Student: The target is ribosomal RNA small subunit methyltransferase G from Alphaproteobacteria, or possibly one domain of it.
Target sequence: MITDNRDKTIRLLNLSDTGTEKMDAYVSLLEEWQSKMNLVSSSSLPDVWNRHVLDSGQLYKYIKDSDKTIFDFGSGAGFPALVLAIMDEGKNRKFHLVESDGKKCSFLETVIKECQLNAVVHNERIEKISVSSADLITARALAALDKLLAYALPYMSEKTRCLFLKGKKAPEEIKAAEKKWSFKKTIHLSLSGEEGRILELSEVKKK
Starting binder, the first running best: MEDEEEEELEELFQEFMYFLNLIENIVFELFEEHGGGDDDELYEEFMEILGKMNHWIIEVFAEELDQ

Predicted structure:
């Protein structure tokens, strides 16, 4: 029997031994720093493996070989980007974490250094990043879909895809966004909870 | 559990997840074409049922791997 969410998460994500070691280090750093600042909600920390690690890592199977440059908006404590970077294990994808809170950025940089990740933190507002385009854009709990797409548009090329972690209101957010935006979409069920959804978008254009 | 049995269980799990995701996208397409008003509540019920089925199979899969 899996008696805690760590073992379940490792199995569902198919983490390697090295990936597991780095994920343990990340969770340990999160617990340590959470005593000093609000990186995640206090109620979610006891269930960190399910609510944060599994919730983030489930995106990895939707990352394509052609996705080399990945932007994560409003990275916060590093979900989903740092989990994905740990899972990427030498595939040489570059992760750009965008977070405007300097204390959160210090945490992110600590994890990147400790786990030797191919990632860089941009301590900036999303509107001010100097990187020209992304292959894949990720976000969790930053904004409603319409606003997320407005943030993302300057960094999109024709090939750019989005993977957004959403809750049970994803269908309503999609309908609202479709008033201003056109895109191809797929909704995926979540491994981490009954209400979670993964929204995969491509060919995003403003109407 | 033997490696062959574990591989078969993983294939069944992935197949079930594939079909649940297919059903969800079909239901969502129907909601976009015909939804609104009272139909929003019916759609929410479908999404909740699919989420529960998805969660149940994940728990069954995790338990079978533990033996």
């Amino acid at each position: 029997m899996i008696t805690d969410n760590r073992d379940k998460t490792i199995r569902l994500l198919n983490l390697s031994d090295t990936g597991t070691e780095k994920m343990d280090a990340y969770v340990s750093l999160l617990e340590e720093w959470q005593s000093k600042m609000n990186l995640v909600s206090s109620s979610s920390l006891p269930d960190v493996w399910n609510r944060h690690v599994l919730d983030s890592g489930q995106l990895y199977k939707y990352i394509k070989d052609s996705d080399k440059t990945i932007f994560d908006f409003g990275s916060g404590a590093g979900f989903p980007a740092l989990v994905l970077a740990i899972m990427d294990e030498g595939k040489n994808r570059k992760f750009h974490l965008v977070e405007s809170d300097g204390k959160k950025c210090s945490f992110l940089e600590t994890v990147i250094k400790e786990c030797q990740l191919n990632a860089v933190v941009h301590n900036e507002r999303i509107e001010k990043i100097s990187v020209s385009s992304a292959d894949l854009i990720t976000a969790r709990a930053l904004a409603a879909l319409d606003k997320l797409l407005a943030y993302a548009l300057p960094y999109m090329s024709e090939k750019t895809r989005c993977l957004f972690l959403k809750g049970k209101k994803a269908p309503e957010e999609i309908k609202a966004a479709e008033k201003k935006w056109s895109f191809k979409k797929t909704i995926h069920l979540s491994l981490s909870g009954e209400e979670g959804r993964i929204l995969e978008l491509s060919e995003v254009k403003k109407k | 559990m033997e490696d062959e049995e574990e591989e078969e269980l993983e294939e069944l799990f992935q197949e079930f997840m594939y079909f649940l995701n297919l059903i969800e996208n079909i239901v969502f397409e129907l909601f976009e074409e015909h939804g609104g008003g009272d139909d929003d509540e019916l759609y929410e019920e479908f999404m909740e049922i699919l989420g529960k089925m998805n969660h149940w199979i994940i728990e069954v899969f995790a338990e079978e791997l533990d033996q």

Tutor: Everything we say here about structure or binding comes from a structure prediction model; no assay has measured any of it.

Student: The first mutant is N21S+E24V+F28Y+L65P. In the binder's helix 1, N21 packs on target H188 and hydrogen-bonds to the backbone of L189, E24 pairs its charge with R197, and F28 packs on P171, I174, K185 and I187. In helix 2, L65 packs on R11. Is the effect on interface affinity enhancing, neutral or detrimental?

Tutor: Detrimental, by prediction, so the running best is unchanged. The model gives no reliable placement for this mutant, so its new contacts can't be read. One likely factor is E24V, since uncharged valine can't pair with R197, but four changes came together and none can be singled out.

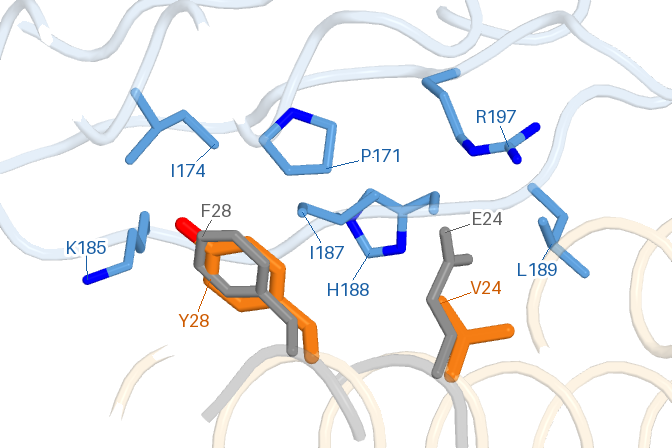
F28Y and E24V in close-up, old side chains gray, new ones orange, with target residues P171, I174, K185, I187, H188, L189 and R197 in blue. These views use one predicted model apiece and draw its polar contacts as dashes; only those that persist from model to model count as bonds in the text.

Student: Next is N21S+F28Y+M47R+I57V, again on the starting design. N21 and F28 touch what they did before. M47, in helix 2, packs on target R197 and makes a backbone hydrogen bond to it, while I57 has no steady target contact. Does this make the binder stickier?

Tutor: No, the prediction is about equally sticky, and the running best stays. S21 keeps the hydrogen bond to L189's backbone but loses H188. Y28 still packs on P171, K185 and I187. R47 reaches P171 and the backbone of K168, though it also brings a positive charge close to R197. Gains and losses probably offset each other.

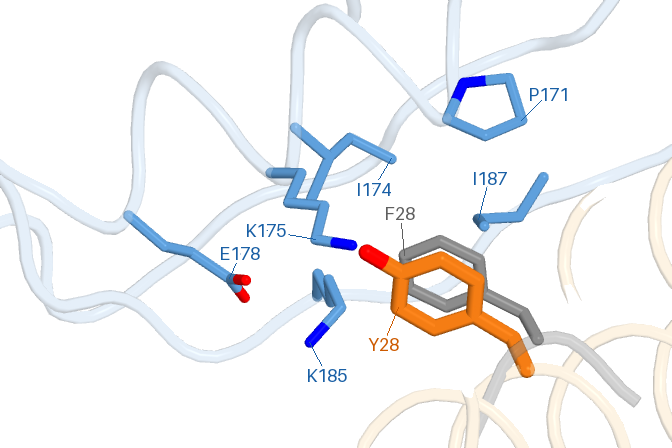
F28Y in close-up, with target residues P171, I174, K175, E178, K185 and I187.

Student: Now N25Y+E32D+Y43N. In helix 1, N25 hydrogen-bonds to the backbone of target I187, and E32 pairs with K185 while sitting near the like-charged E178. Y43, in helix 2, packs on P171. What do these changes do to binding?

Tutor: They weaken it greatly, according to the prediction, and the running best stays. The model can't place this mutant with any certainty. Size may matter: tyrosine is much bulkier than asparagine at 25, and asparagine at 43 gives up an aromatic ring beside P171. The mutant doesn't separate the two.

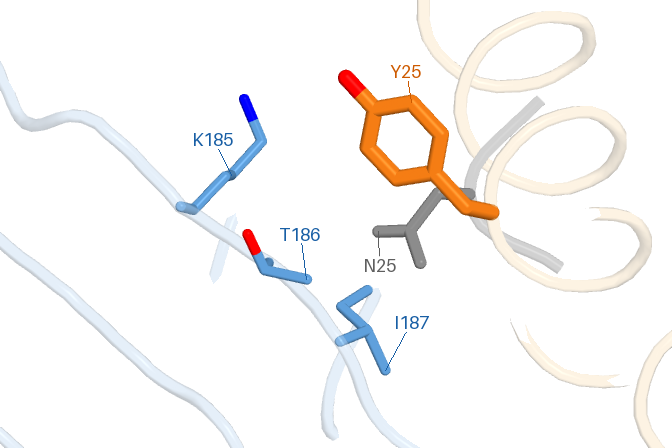
N25Y laid onto the earlier design's pose, with target residues K185, T186 and I187.

Student: What about N21S alone? N21 still packs on H188 and bonds to L189's backbone. Enhancing, neutral or detrimental?

Tutor: Predicted detrimental, so N21 stays in the running best. No trustworthy pose comes with it, so the contacts don't explain the loss. Serine is polar too, but shorter, and may reach the target less well from this position.

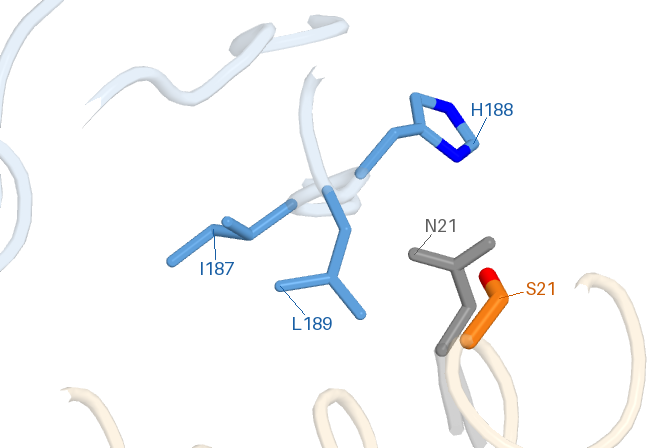
N21S in close-up, with target residues I187, H188 and L189.

Student: The next mutant, N54L+E59Q+A62K, is all in helix 2. N54 packs on target L189 and hydrogen-bonds to the backbone of S190, E59 forms a salt bridge with K8, and A62 only grazes R11. Is the binder stickier with these changes?

Tutor: No, less sticky, the model predicts, and the running best is kept. Again the pose is too uncertain to read. A plausible problem is charge: K62 puts a positive group near K8 and R11, just as E59Q removes a negative one. How much N54L adds is unknown.

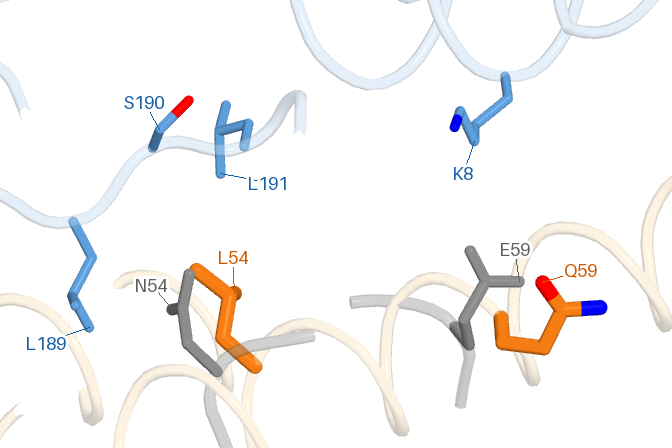
N54L and E59Q in close-up, with target residues K8, L189, S190 and L191.

Student: Then F31D+G35F+L50G. F31, in helix 1, packs on target K175. G35, in the loop between the helices, has no steady contact, and L50, in helix 2, has only a marginal one with L189. What happens to binding?

Tutor: It is predicted to weaken by a wide margin, and the running best stays. The model offers no dependable pose. F31D and L50G both remove large nonpolar side chains, which may cost packing, but the mutant can't show which change does the damage.

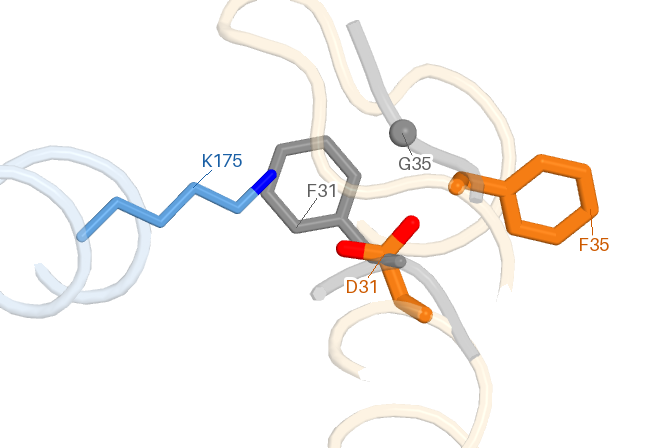
F31D and G35F in close-up, with target residue K175.

Student: Now M47R by itself. M47 packs on target R197, and its backbone hydrogen-bonds to the same residue. How would you classify the effect on affinity?

Tutor: Enhancing, by prediction. M47R is carried forward, so the running best is now the starting design with R47. The backbone hydrogen bond to R197 remains, and the arginine side chain packs on P171, while Y43 loses its own contact there. That looks like a trade more than a clear gain, so the contacts only partly explain the result; arginine's longer reach may help.

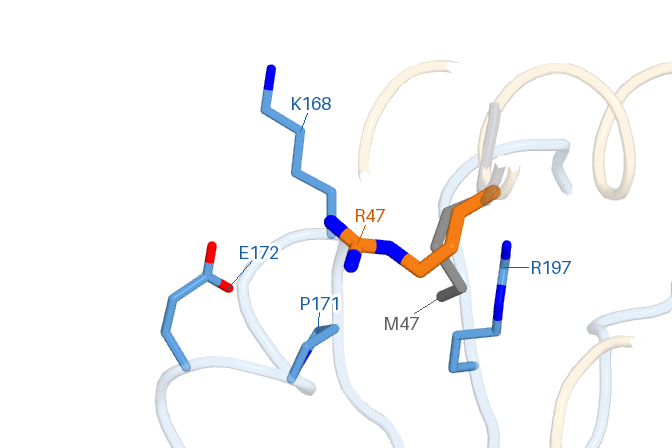
M47R in close-up, with target residues K168, P171, E172 and R197.

Student: On that background, L20Y+F28P+F31Y+E59R. In helix 1, L20 lies at the edge of target L189, F28 packs on P171, I174, K185 and I187, and F31 packs on P171 and K175. E59, in helix 2, pairs with K8. Does this make the binder stickier?

Tutor: No, far less sticky in the prediction, so the running best stays. No pose is solid enough to interpret. The likeliest culprit is F28P: proline disrupts helices, and this one replaces an aromatic residue in the middle of helix 1. E59R, which sets a positive charge facing K8, may also hurt.

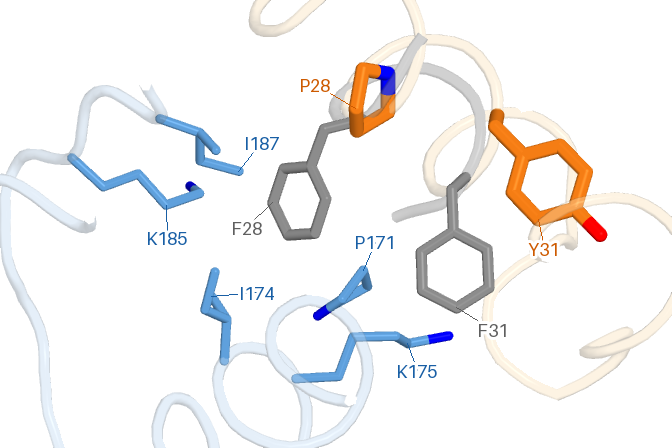
F28P and F31Y laid onto the earlier design's pose, with target residues P171, I174, K175, K185 and I187.

Student: Next, N21S+F28Y+F31W+A62L. N21 hydrogen-bonds to L189's backbone, F28 and F31 pack as you just heard, and A62 only brushes target K8. What does this set do to binding?

Tutor: It strengthens binding, the model predicts, and all four changes join R47 in the running best. Y28 and W31 pack on the same target residues as before. S21 now bonds to the backbone of I187. L62 packs on I2, K8 and L12, and that added nonpolar surface is a reasonable explanation, though unproven. The gain comes even though E32 loses its salt bridge with K185 and E59 loses the one with K8. N21S looked harmful alone, so its effect seems to depend on its surroundings.

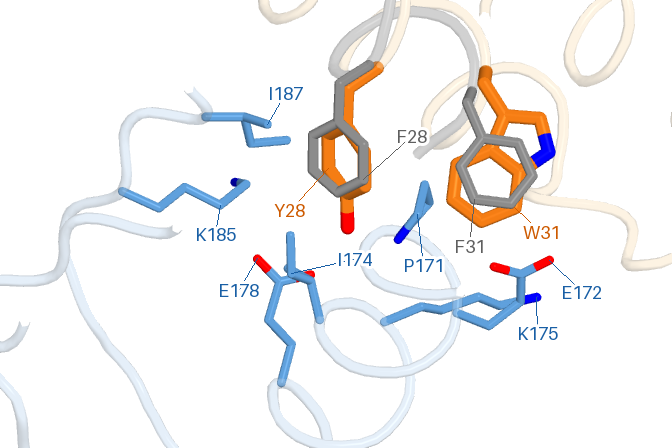
F28Y and F31W in close-up, with target residues P171, E172, I174, K175, E178, K185 and I187.

Student: Now H55R alone. H55, in helix 2, packs on target E194. Enhancing, neutral or detrimental?

Tutor: Neutral, as predicted, so H55 stays in the running best. R55 still packs on E194 and adds a salt bridge with it. Opposite charges suit each other, but the pair may gain little overall because both groups must give up water to meet.

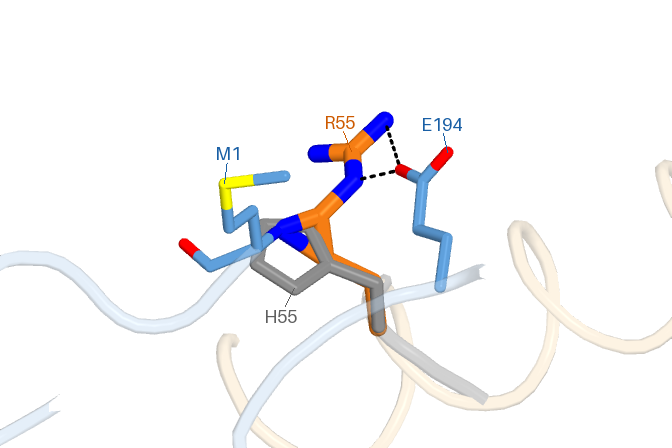
H55R in close-up, with target residues M1 and E194.

Student: Then E32A+N54A+H55R. E32 now sits near the like-charged target E178 with no salt bridge. N54 packs on L189 and bonds to S190's backbone, and H55 packs on E194. Stickier?

Tutor: Yes, stickier by prediction, and all three changes are carried forward. A32 is barely in contact with K175, A54 keeps L189 but drops the hydrogen bond, and R55 now bonds to the backbone of L191. Y28 gains hydrogen bonds to E178 and to K175's backbone. Taking a negative charge away from E178 probably helps. H55R was neutral alone, so the gain seems to need E32A, N54A or the combination, and nothing here separates them.

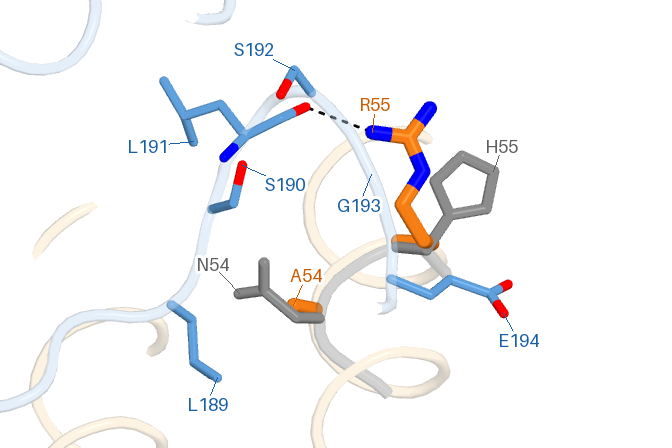
H55R and N54A in close-up, with target residues L189, S190, L191, S192, G193 and E194.

Student: On the new running best, E24D+N25V+E44W. E24 packs on I187 and R197 and pairs with R197. N25 packs on T186 and I187 and bonds to I187's backbone. E44, in helix 2, has no steady contact. What do these changes do?

Tutor: They weaken binding, in the model's estimate, and the running best stays. D24 keeps the salt bridge but swaps I187 for L189. V25 keeps only I187, and W44 gains P171 and E172. R47 also shifts, losing K168 and its backbone bond to R197. Nonpolar valine can't replace asparagine's hydrogen bond, which may be part of the cost; W44's extra contacts don't make up for it.

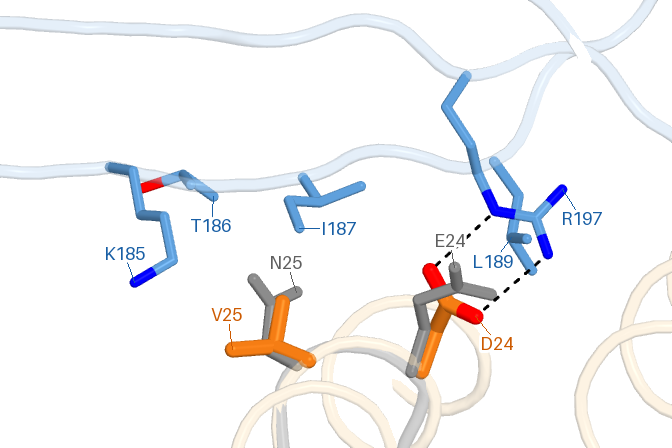
E24D and N25V in close-up, with target residues K185, T186, I187, L189 and R197.

Student: Now Y28F alone. Y28 packs on P171, I174, K185 and I187, and hydrogen-bonds to E178 and to K175's backbone. How would you classify it?

Tutor: Neutral, by prediction, so Y28 stays. F28 loses both hydrogen bonds and keeps all the packing. The aromatic ring, common to both residues, probably does most of the work here.

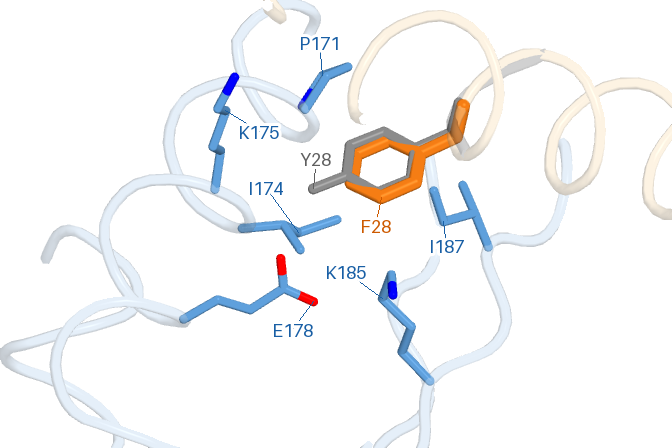
Y28F in close-up, with target residues P171, I174, K175, E178, K185 and I187.

Student: Next, E29A+W31F+A54L+R55H. E29, in helix 1, pairs with target K185. W31 packs on P171 and K175, A54 on L189, and R55 bonds to L191's backbone. Is the binder stickier?

Tutor: No, less sticky in the prediction, and the running best is kept. H55 actually gains contacts, from S190 through E194, and L54 still packs on L189. But A29 and F31 have no steady target contact, and Y28 loses its hydrogen bonds. The missing charge pair with K185 is one plausible cost, along with the smaller ring at 31.

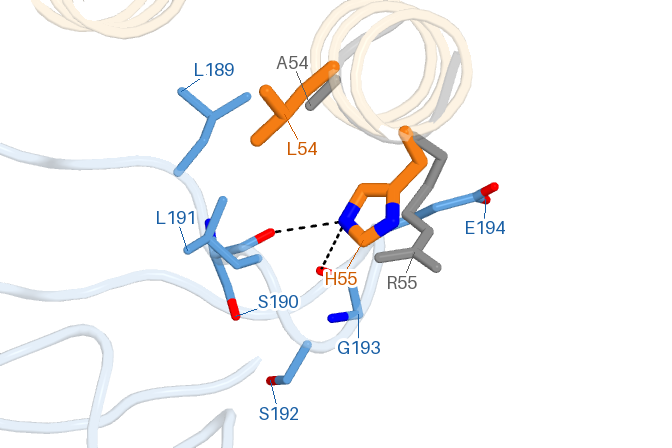
R55H and A54L in close-up, with target residues L189, S190, L191, S192, G193 and E194.

Student: Then L50V+L62F+L65F, all in helix 2. L50 lies at the margin of L189 and R197, L62 packs on I2, K8 and L12, and L65 on R11. What happens to binding?

Tutor: It weakens greatly, by prediction, and the running best stays. V50 packs on L189, and F65 on D7 and R11. F62 trades I2 and K8 for R11, and neighboring F61 loses L12. The bulkier rings may fit poorly, but these contacts alone don't account for so large a drop.

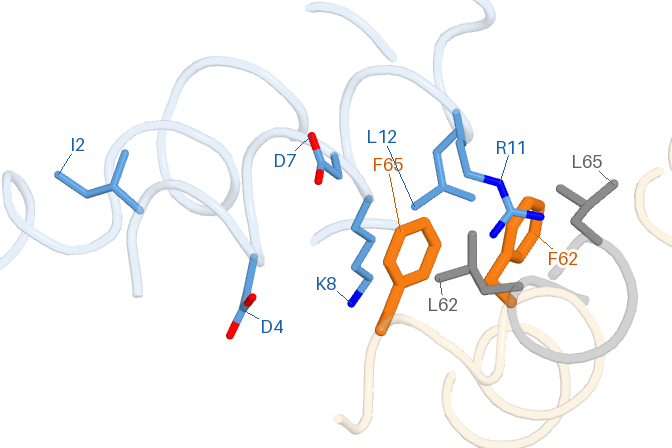
L62F and L65F in close-up, with target residues I2, D4, D7, K8, R11 and L12.

Student: Last, N25G+Y28W+E44T. N25 and Y28 have the contacts already described, and E44 still has none that is steady. Enhancing, neutral or detrimental?

Tutor: Strongly detrimental, the model predicts, so the running best stands. G25 touches nothing steadily, T44 likewise, and E24 loses I187. W28 loses I187 and both hydrogen bonds. Since Y28F showed those two bonds can go at little cost, the missing side chain at 25 is a likelier cause, though W28's extra bulk may contribute.

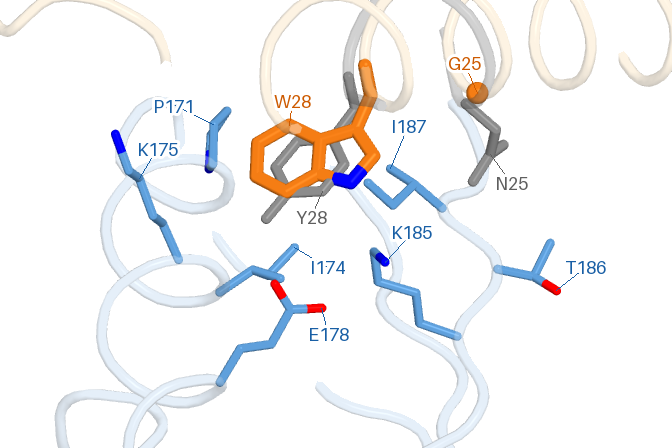
Y28W and N25G in close-up, with target residues P171, I174, K175, E178, K185, T186 and I187.

Student: So which design finishes best?

Tutor: The one carrying N21S, F28Y, F31W, E32A, M47R, N54A, H55R and A62L, predicted to bind far better than the start.
Final binder: MEDEEEEELEELFQEFMYFLSLIENIVYELWAEHGGGDDDELYEEFREILGKMARWIIEVFLEELDQ

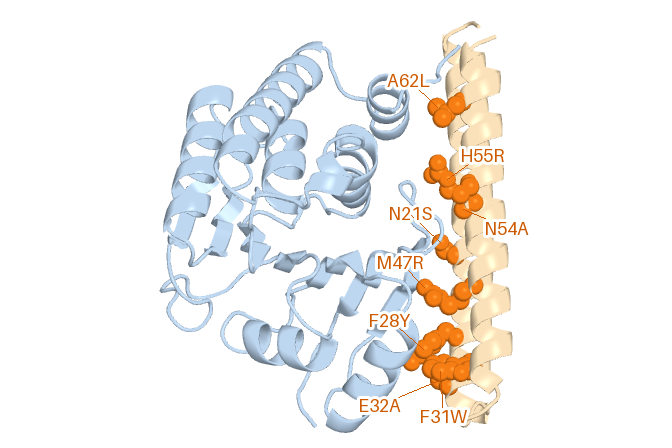
The whole final complex, target pale blue and binder pale orange, with side chains that differ from the start as orange spheres.

Student: What does this target want from a binder?

Tutor: On helix 1, the predictions favor an aromatic residue at 28, against P171, I174, K185 and I187; tyrosine and phenylalanine score alike, while proline and tryptophan appear only in losing sets. Tryptophan at 31 suits P171 and K175, though it was never tested alone. Keep acids at 24 and 29, facing R197 and K185, and asparagine at 25, where tyrosine, valine and glycine all came in losing sets. Position 21 takes a small polar residue, but serine's value depends on context. At 32, near E178, alanine came with a gain.

On helix 2, arginine at 47 has the clearest support, because it helped alone. Small alanine at 54 arrived in a winning set and leucine only in losing ones. At 55, histidine and arginine look interchangeable when swapped alone. Leucine at 62 fits I2, K8 and L12 better than lysine or phenylalanine seems to, and leucine at 65 is safest left in place.

Avoid proline within the helices, added positive charge near K8 and R11, and the loss of large nonpolar side chains that touch the target. Most of these lessons come from changes made together, so they are leads to test one at a time.